# Side-chain replacements in a minibinder against a MaoC-like protein

The target is a bacterial MaoC-like domain-containing protein. Its site consists of an exposed β-strand edge and the helical surface beside it. The 93-residue binder starts with its third strand paired along that edge and its first helix lying alongside.

Target sequence: MSVPSWTIGEGLGERELPPVHQEQLRKYAEAAGDHNPIHLTDGAAEEAGLPGVIAHGMLTVATMGLLFSPYLEHGYVKTFQSRFLGMVFPGDVLRVGGLATGVRATGEGHLYAFGVYARRGEDTVASGEVGFLVFDE

Starting binder: MVTVTRKIGDELKVRVEFDETGKKPLKVTIEVTKKDVTREESLELLYKNFLAGFAVAQLRKPSIEILRKRGREVGKVFEEIYREAEEEGREER

Predicted complex (target, then binder):
Amino acid sequence: MSVPSWTIGEGLGERELPPVHQEQLRKYAEAAGDHNPIHLTDGAAEEAGLPGVIAHGMLTVATMGLLFSPYLEHGYVKTFQSRFLGMVFPGDVLRVGGLATGVRATGEGHLYAFGVYARRGEDTVASGEVGFLVFDE
Amino acid sequence: MVTVTRKIGDELKVRVEFDETGKKPLKVTIEVTKKDVTREESLELLYKNFLAGFAVAQLRKPSIEILRKRGREVGKVFEEIYREAEEEGREER
Repeated sequence: MSVPSWTIGEGLGERELPPVHQEQLRKYAEAAGDHNPIHLTDGAAEEAGLPGVIAHGMLTVATMGLLFSPYLEHGYVKTFQSRFLGMVFPGDVLRVGGLATGVRATGEGHLYAFGVYARRGEDTVASGEVGFLVFDE
Repeated sequence: MVTVTRKIGDELKVRVEFDETGKKPLKVTIEVTKKDVTREESLELLYKNFLAGFAVAQLRKPSIEILRKRGREVGKVFEEIYREAEEEGREER
């Protein structure tokens, strides 16, 4: 598999994900150890002032991180910054994508910058910046 | 606003910025601080950073047990961050 490279403006390919399912939230809670009840029961979420169960914000960040999984033989995510712009509810369908915004040489290799996003319809629920380092050959 | 920073081992630094109450996270920043990251480590760092729960449902590599251990480590740090931010938000009200 060849070493990846990107030019500025090149996309990572937008991915549409299956609808968020409450079972995914339970699996994420177990795997990540985040059992805050606002993610698990409507009662707990309503007691906290929310309209119902919401997805973990870090699950949304994780879905944007998946954009880089094809390239992990050649590099790694060195930095990931994300803003939380909207709540995500069971049943929501998210699309995740990203665009290369820059590249610089470093002592480890080439550090590519990407703008990344997660959207529900036309609403952006998370946006961020990723630095992906591609190792020198 | 309320900002909490934590390290996860010698490998990651995590910072979360919250609203004035410390209850609403607004921005997360995660940085790999480990030096000399190898090609073999890159998948683990992605999962450690981002994918533990999602990987249970979507990806089979690395093993599910490794992902659960790493996800729980990261999740525990976020629980501490959220608790500290909420305490600071109450003190500022």

All structures and rankings here are computed rather than measured, and reflect how a predictive model rates each variant's interface. Each variant is compared with the parent sequence, meaning the best design so far. Replaced residues always belong to the binder.

## V28A+S42Q

Strand residue V28 pairs with and touches target S82, while S42, in the first helix, contacts target L72 and hydrogen-bonds to the G75 backbone. The variant ranks far worse, and its placement on the target is too uncertain to interpret. Lost strand packing or crowding by glutamine could be responsible.

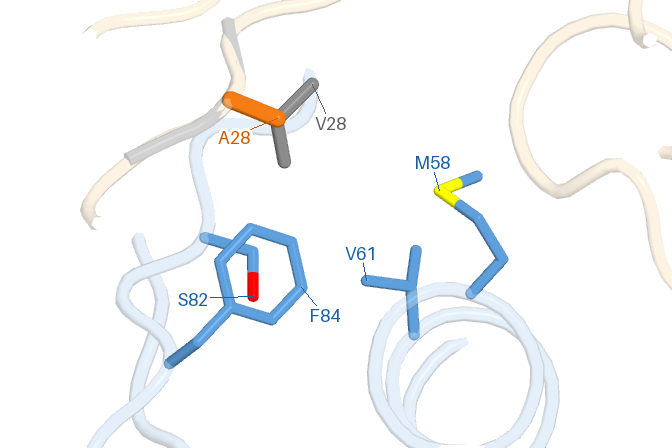
V28A near target M58, S82 and F84, with the old side chain gray, the new one orange and target residues blue. Each close-up shows one of several predicted models, with close polar atoms joined by dashes; the discussion ignores those that don't recur across predictions.

## F54H+R70D

Neither F54 in the first helix nor R70 in the second has a consistent target contact. This pair ranks far better and becomes the parent sequence. The binder shifts, and H54 hydrogen-bonds to target Y28 and D34 while nestling against A32, H56 and M58. D70 only grazes target A31. Histidine is the likelier contributor, since its ring offers polar partners that phenylalanine lacks, though its effect is not isolated.

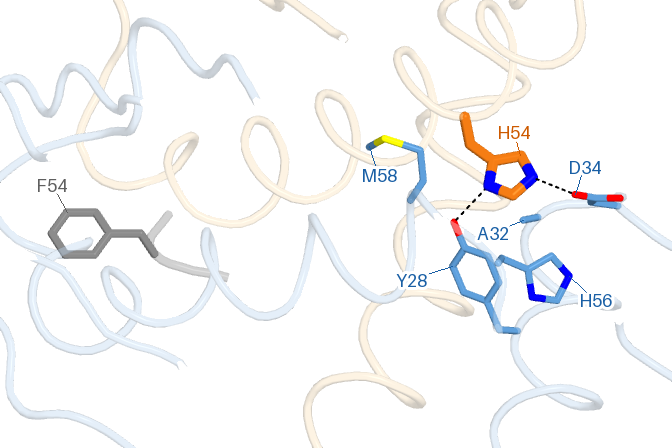
F54H among target Y28, D34 and H56, with the old binder overlaid on the new pose.

## S42L+F50L

S42 now hydrogen-bonds to the backbone of target L72 and G75, and F50, further along the helix, lies against target A62, G65, L66 and F80. With two leucines the design ranks far worse. L42 touches the target without those bonds, and L50 reaches only A62 and F80. Both the hydroxyl and the broad aromatic face may be missed.

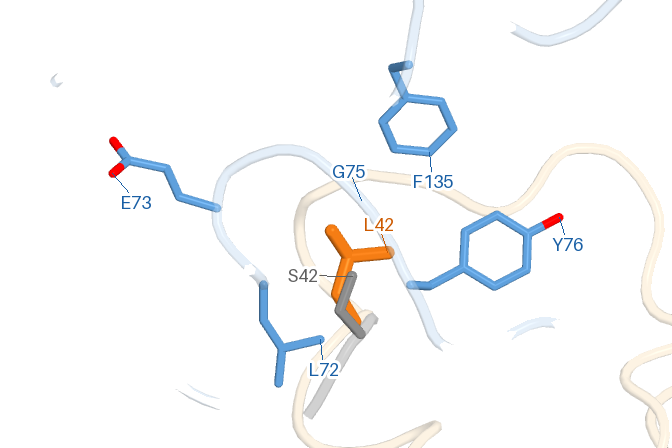
S42L beside target L72, G75 and Y76.

## N49M+D70R

N49, in the first helix, just brushes target V77, as D70 does target A31. The result ranks better, and both replacements are carried forward. M49 lies against target V77, T79 and F80, a largely nonpolar patch that should suit methionine. The restored R70 hydrogen-bonds to the backbone of target E30 and A31, so the credit cannot be divided.

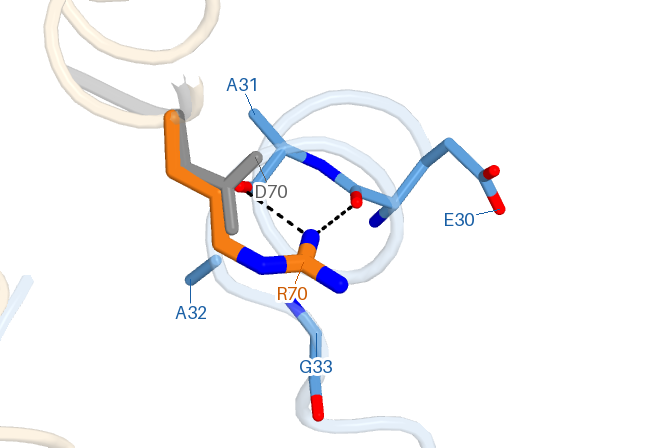
D70R beside target E30, A31 and A32.

## F50Y+R70S

F50 sits against target M58, A62, G65 and F80, while R70 holds its backbone bonds. This variant ranks worse. The pose moves, Y50 hydrogen-bonds to target Y28, and S70 has no lasting contact. The added hydroxyl may fit poorly on the nonpolar surface that phenylalanine covers.

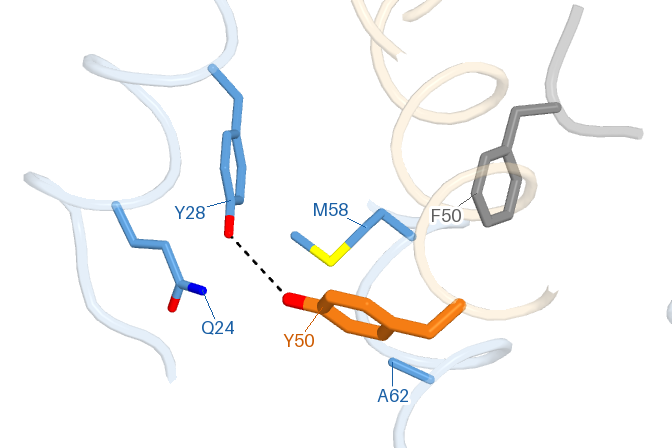
F50Y near target Y28, M58 and A62, with the old binder overlaid on the new pose.

## V28I+T29V

On the paired strand, V28 touches target S82 and F84, and T29 touches Q81. The ranking is essentially unchanged, so the parent sequence stays. I28 keeps the pairing and also reaches target M58; V29 still meets Q81, though binder K27 loses its bond there. Both replacements are β-branched, which probably keeps the strand comfortable.

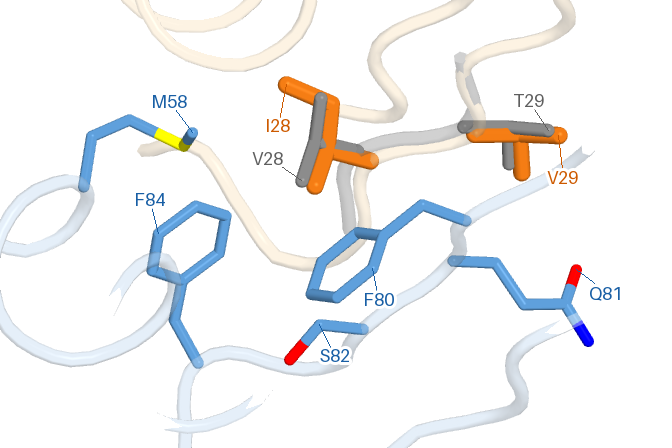
V28I+T29V opposite target M58, Q81, S82 and F84.

## E31Q+E80A

Strand residue E31 rests on target T79, and E80, in the second helix, forms a salt bridge with target K27. Removing both charges ranks worse. Q31 retains its contact whereas A80 has none, making the lost salt bridge a plausible cause.

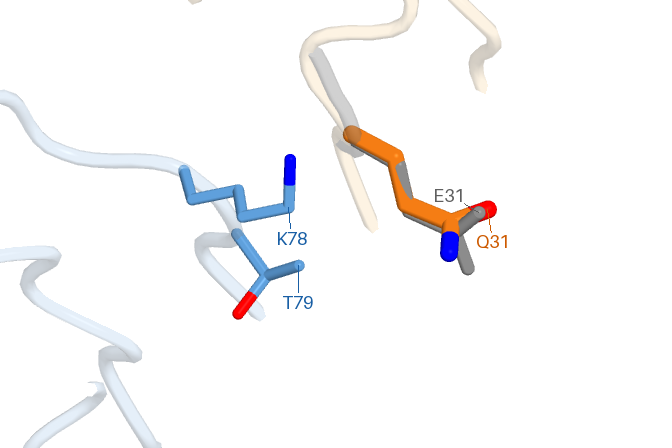
E31Q beside target K78 and T79.

## V37I+R39E

Loop residue V37 touches target Y76. R39, early in the first helix, hydrogen-bonds to the backbone of target E73 and leans on F135. The pair ranks worse. I37 keeps Y76, but E39 merely touches target E73. A carboxylate is probably unwelcome near the target's acidic E73, D136 and E137.

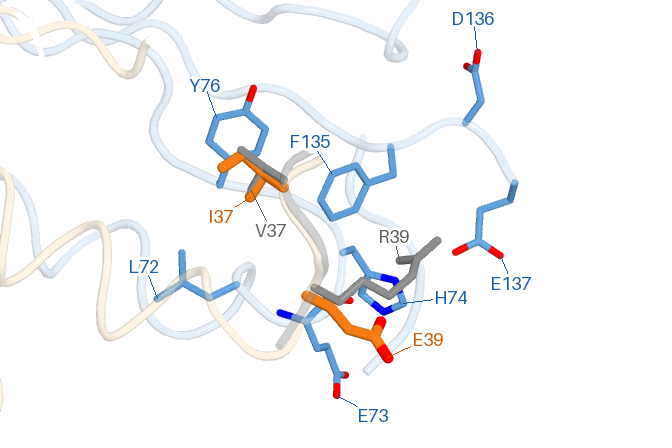
V37I+R39E near target E73, Y76 and F135.

## R39K+V74I

R39 again starts against target E73 and F135, and V74, in the second helix, meets target Y28 and A31. This variant ranks about level with the parent sequence. Both new residues keep those neighbours, although K39 lacks the backbone bond. Positive charge and reach may therefore matter more than that particular bond.

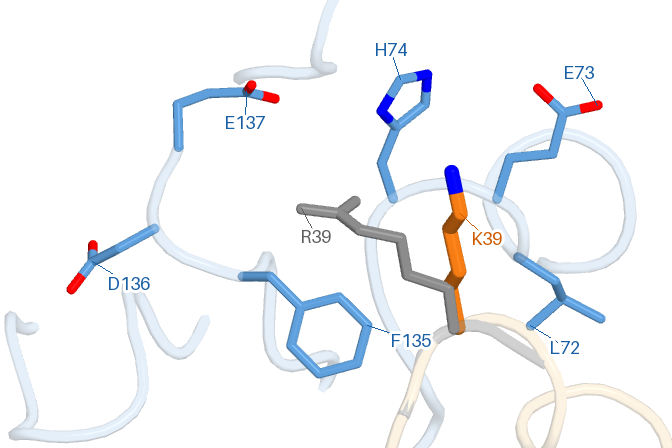
R39K beside target E73 and F135.

## E31R+Y47A

E31 contacts target T79, and Y47, in the first helix, skims target L66. Together the replacements rank worse. R31 still meets T79, A47 is out of contact, and binder I81 and Y82 lose target Q24 and L17 respectively. These modest changes do not single out a cause.

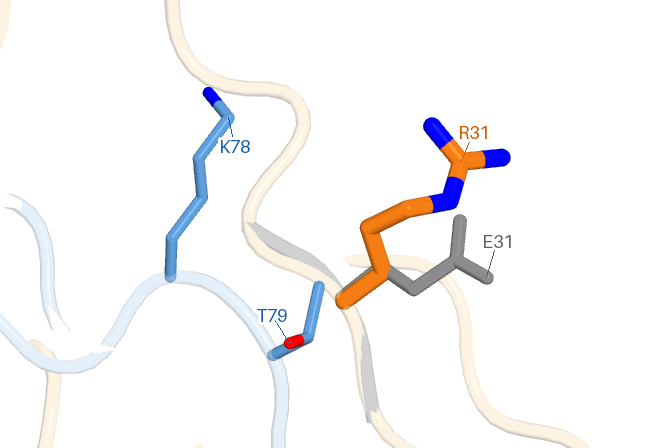
E31R beside target K78 and T79.

## R70M+A85W

R70 bonds to the target backbone, while A85, late in the second helix, scarcely reaches target R15, E16 and P18. The design ranks worse. W85 gains contact with target R15, L17 and L66, but M70 loses arginine's bonds and binder Y82 loses its bond to target T63. The large ring may disturb its neighbours more than it helps.

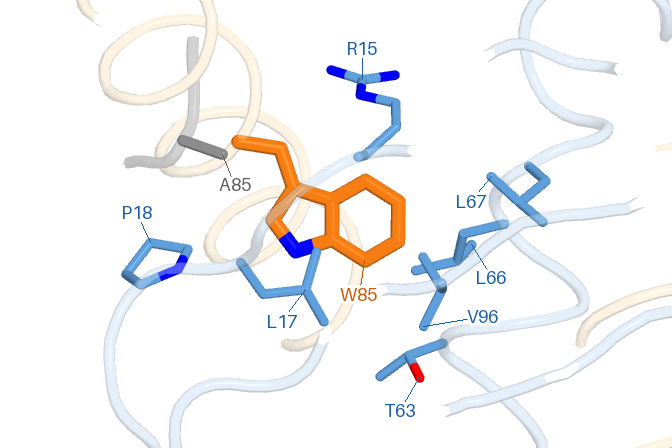
A85W near target R15, L17 and L66.

## L43Y+Q58I

In the first helix, L43 touches target L72 and Q58 hydrogen-bonds to target D34. This combination ranks worse. Y43 keeps the same partner, while I58 makes only glancing contact with D34. Putting a hydrocarbon beside that carboxylate is the more evident cost.

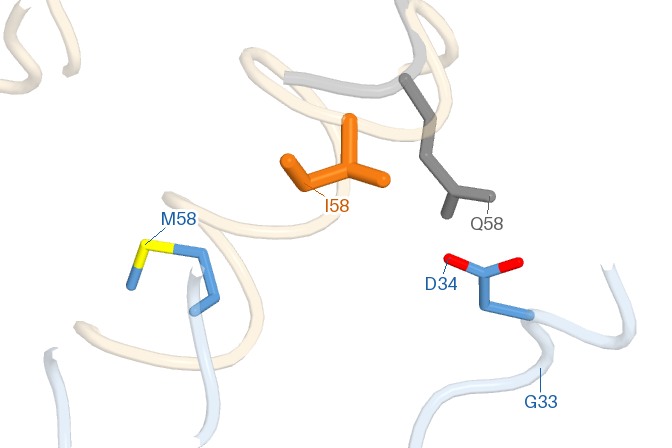
Q58I near target G33, D34 and M58.

## K27I+Q58R

Binder K27, on the strand, hydrogen-bonds to target Q81 and lies near the like-charged R83; Q58 bonds to target D34. The variant ranks worse. I27 touches both neighbours without the bond, and R58 forms a salt bridge with D34. The charges look more favorable, so the lost hydrogen bond or arginine's bulk may outweigh them.

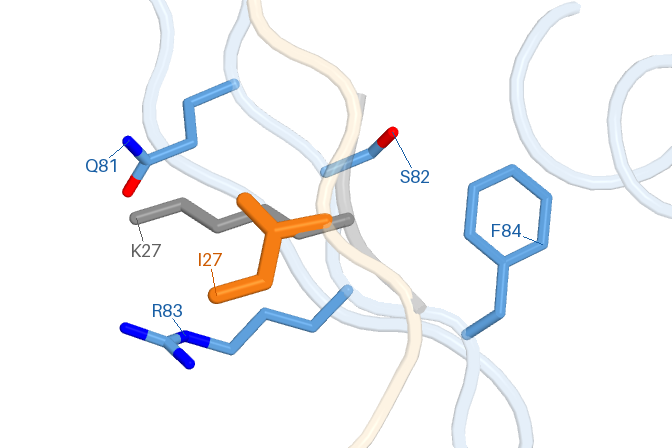
K27I opposite target Q81 and R83.

## R39E+E73F

R39 engages target E73 and F135, while the binder's own E73, in the second helix, touches target A31. The result ranks worse. F73 keeps A31, and E39 again gives up the backbone bond and F135. Two setbacks sharing R39E strengthen the case against an acid here.

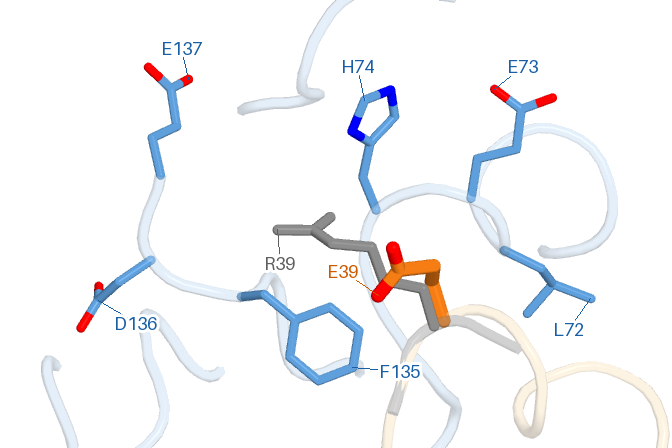
R39E near target E73, F135 and D136.

## V28F+R70N

V28 lies against target S82 and F84, and R70 bonds to the backbone of target E30 and A31. Replacing them ranks worse. F28 preserves strand pairing and touches target M58 and F84, while N70 keeps the bond to A31 alone. The ring may be too bulky, although the contacts show no clear fault.

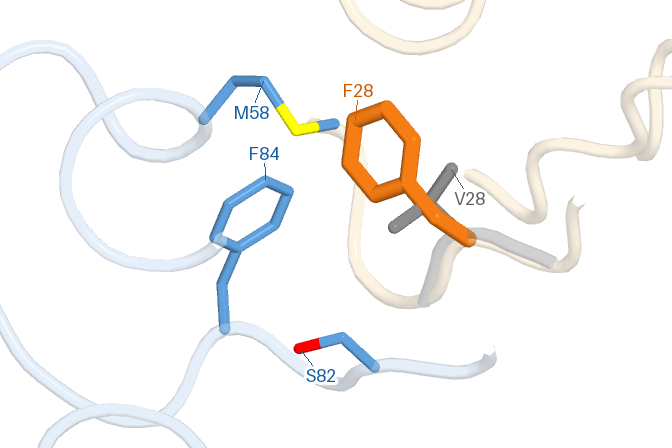
V28F among target M58, S82 and F84.

## T29F+L46V

T29 meets target Q81, and L46, in the first helix, meets target V77. The ranking hardly moves. F29 stays on Q81, and V46 touches both target L72 and V77, suggesting some latitude in size at these positions.

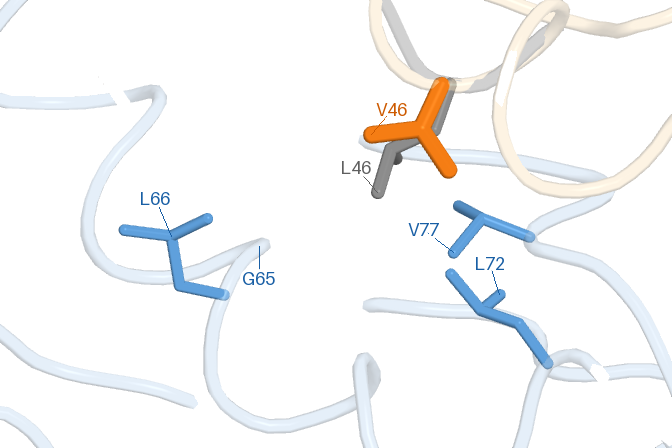
L46V beside target L72 and V77.

## L51Y+F78L

L51, in the first helix, touches target A32; F78, in the second, contacts target Y28, L59, A62 and L66. This variant ranks better and becomes the parent sequence. Y51 remains on A32, and L78 settles against target A62, T63 and L66. Binder Y47 and H54 gain contact with L66 and A32 respectively. The smaller leucine may let the helices seat more closely, though tyrosine could also contribute.

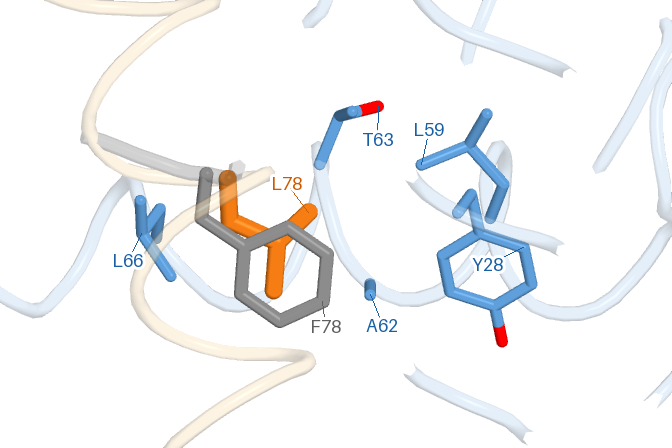
F78L among target Y28, A62, T63 and L66.

## T29I+R70P

T29 rests on target Q81, and R70 bonds to the backbone of target E30 and A31. The design ranks about the same and is not kept. I29 retains Q81 and P70 leaves the interface, while binder Q58 gains bonds to the backbone of target G57 and M58. Arginine's bonds thus appear dispensable or replaceable, which points toward F50Y, A85W and V28F as the costly halves of their pairs.

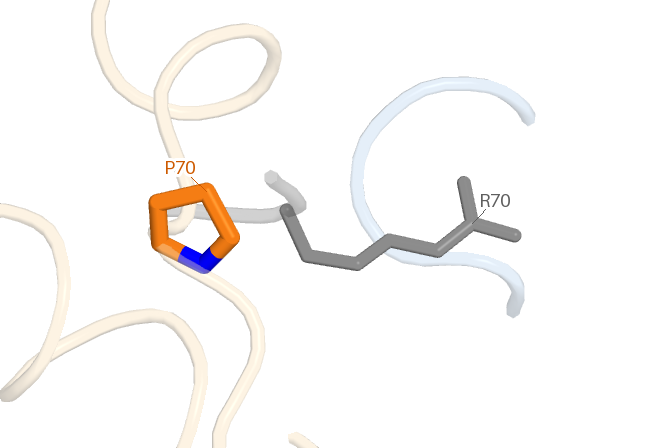
R70P with the old binder overlaid on the new pose and no target residue near enough to draw.

## L26K+Y82R

L26 pairs through its backbone with target F84. Y82, in the second helix, touches target R15, L17, T63 and L66 and bonds to the backbone of T63 and L67. There is no appreciable change in rank. K26 keeps the pairing, as a backbone interaction allows, but R82 retains only L66. The contacts do not explain why this costs so little.

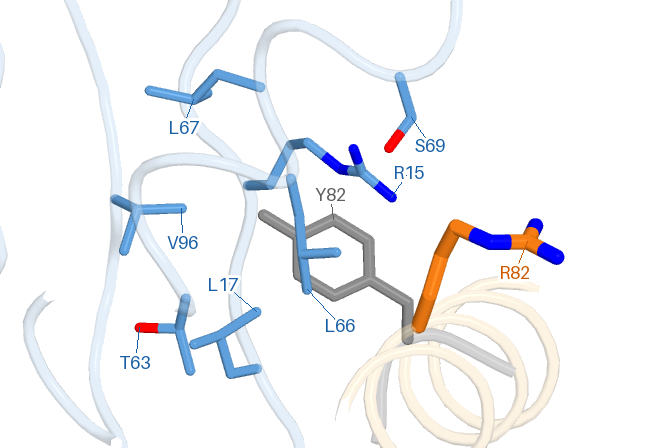
Y82R near target R15, L17, T63 and L66.

## The final design: N49M+L51Y+F54H+F78L

The best design is the one produced by L51Y+F78L, with position 70 back at its original arginine. It ranks far better than the start, and its interface is predicted with confidence.

Final binder: MVTVTRKIGDELKVRVEFDETGKKPLKVTIEVTKKDVTREESLELLYKMFYAGHAVAQLRKPSIEILRKRGREVGKVLEEIYREAEEEGREER

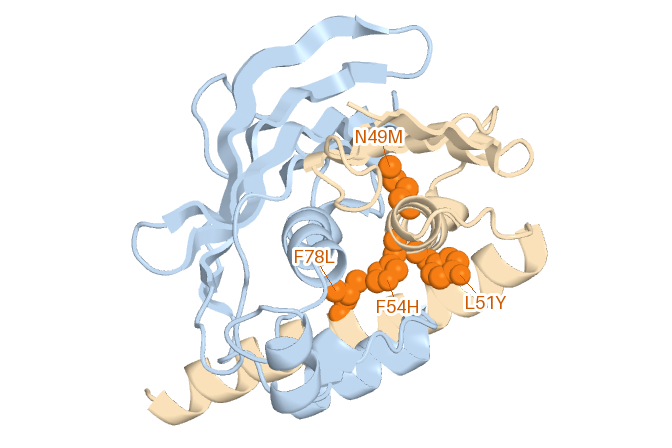
The final complex, with the target pale blue, the binder pale orange and side chains that differ from the start as orange spheres.

## What this target wants

The predictions favor a binder strand, residues 26 to 32, paired with target K78 to F84, and two helices covering the adjacent surface. Because replacements come in pairs, individual preferences remain inferences.

The favored nonpolar contacts use valine or isoleucine at binder position 28, methionine at 49, phenylalanine at 50 and leucine at 78, accompanied by tyrosine at 51. Around them sit specific polar partners: histidine at 54 for target Y28 and D34, glutamine at 58 for D34, a small serine at 42 for the target backbone, arginine or lysine at 39, and glutamate at 80 for target K27. Binder positions 26, 29, 46, 70, 74 and 82 each tolerate at least one alternative.

The predictions disfavor an acid at 39, larger residues at 42, leucine or tyrosine at 50, alanine or phenylalanine at 28, isoleucine or arginine at 58, and tryptophan at 85.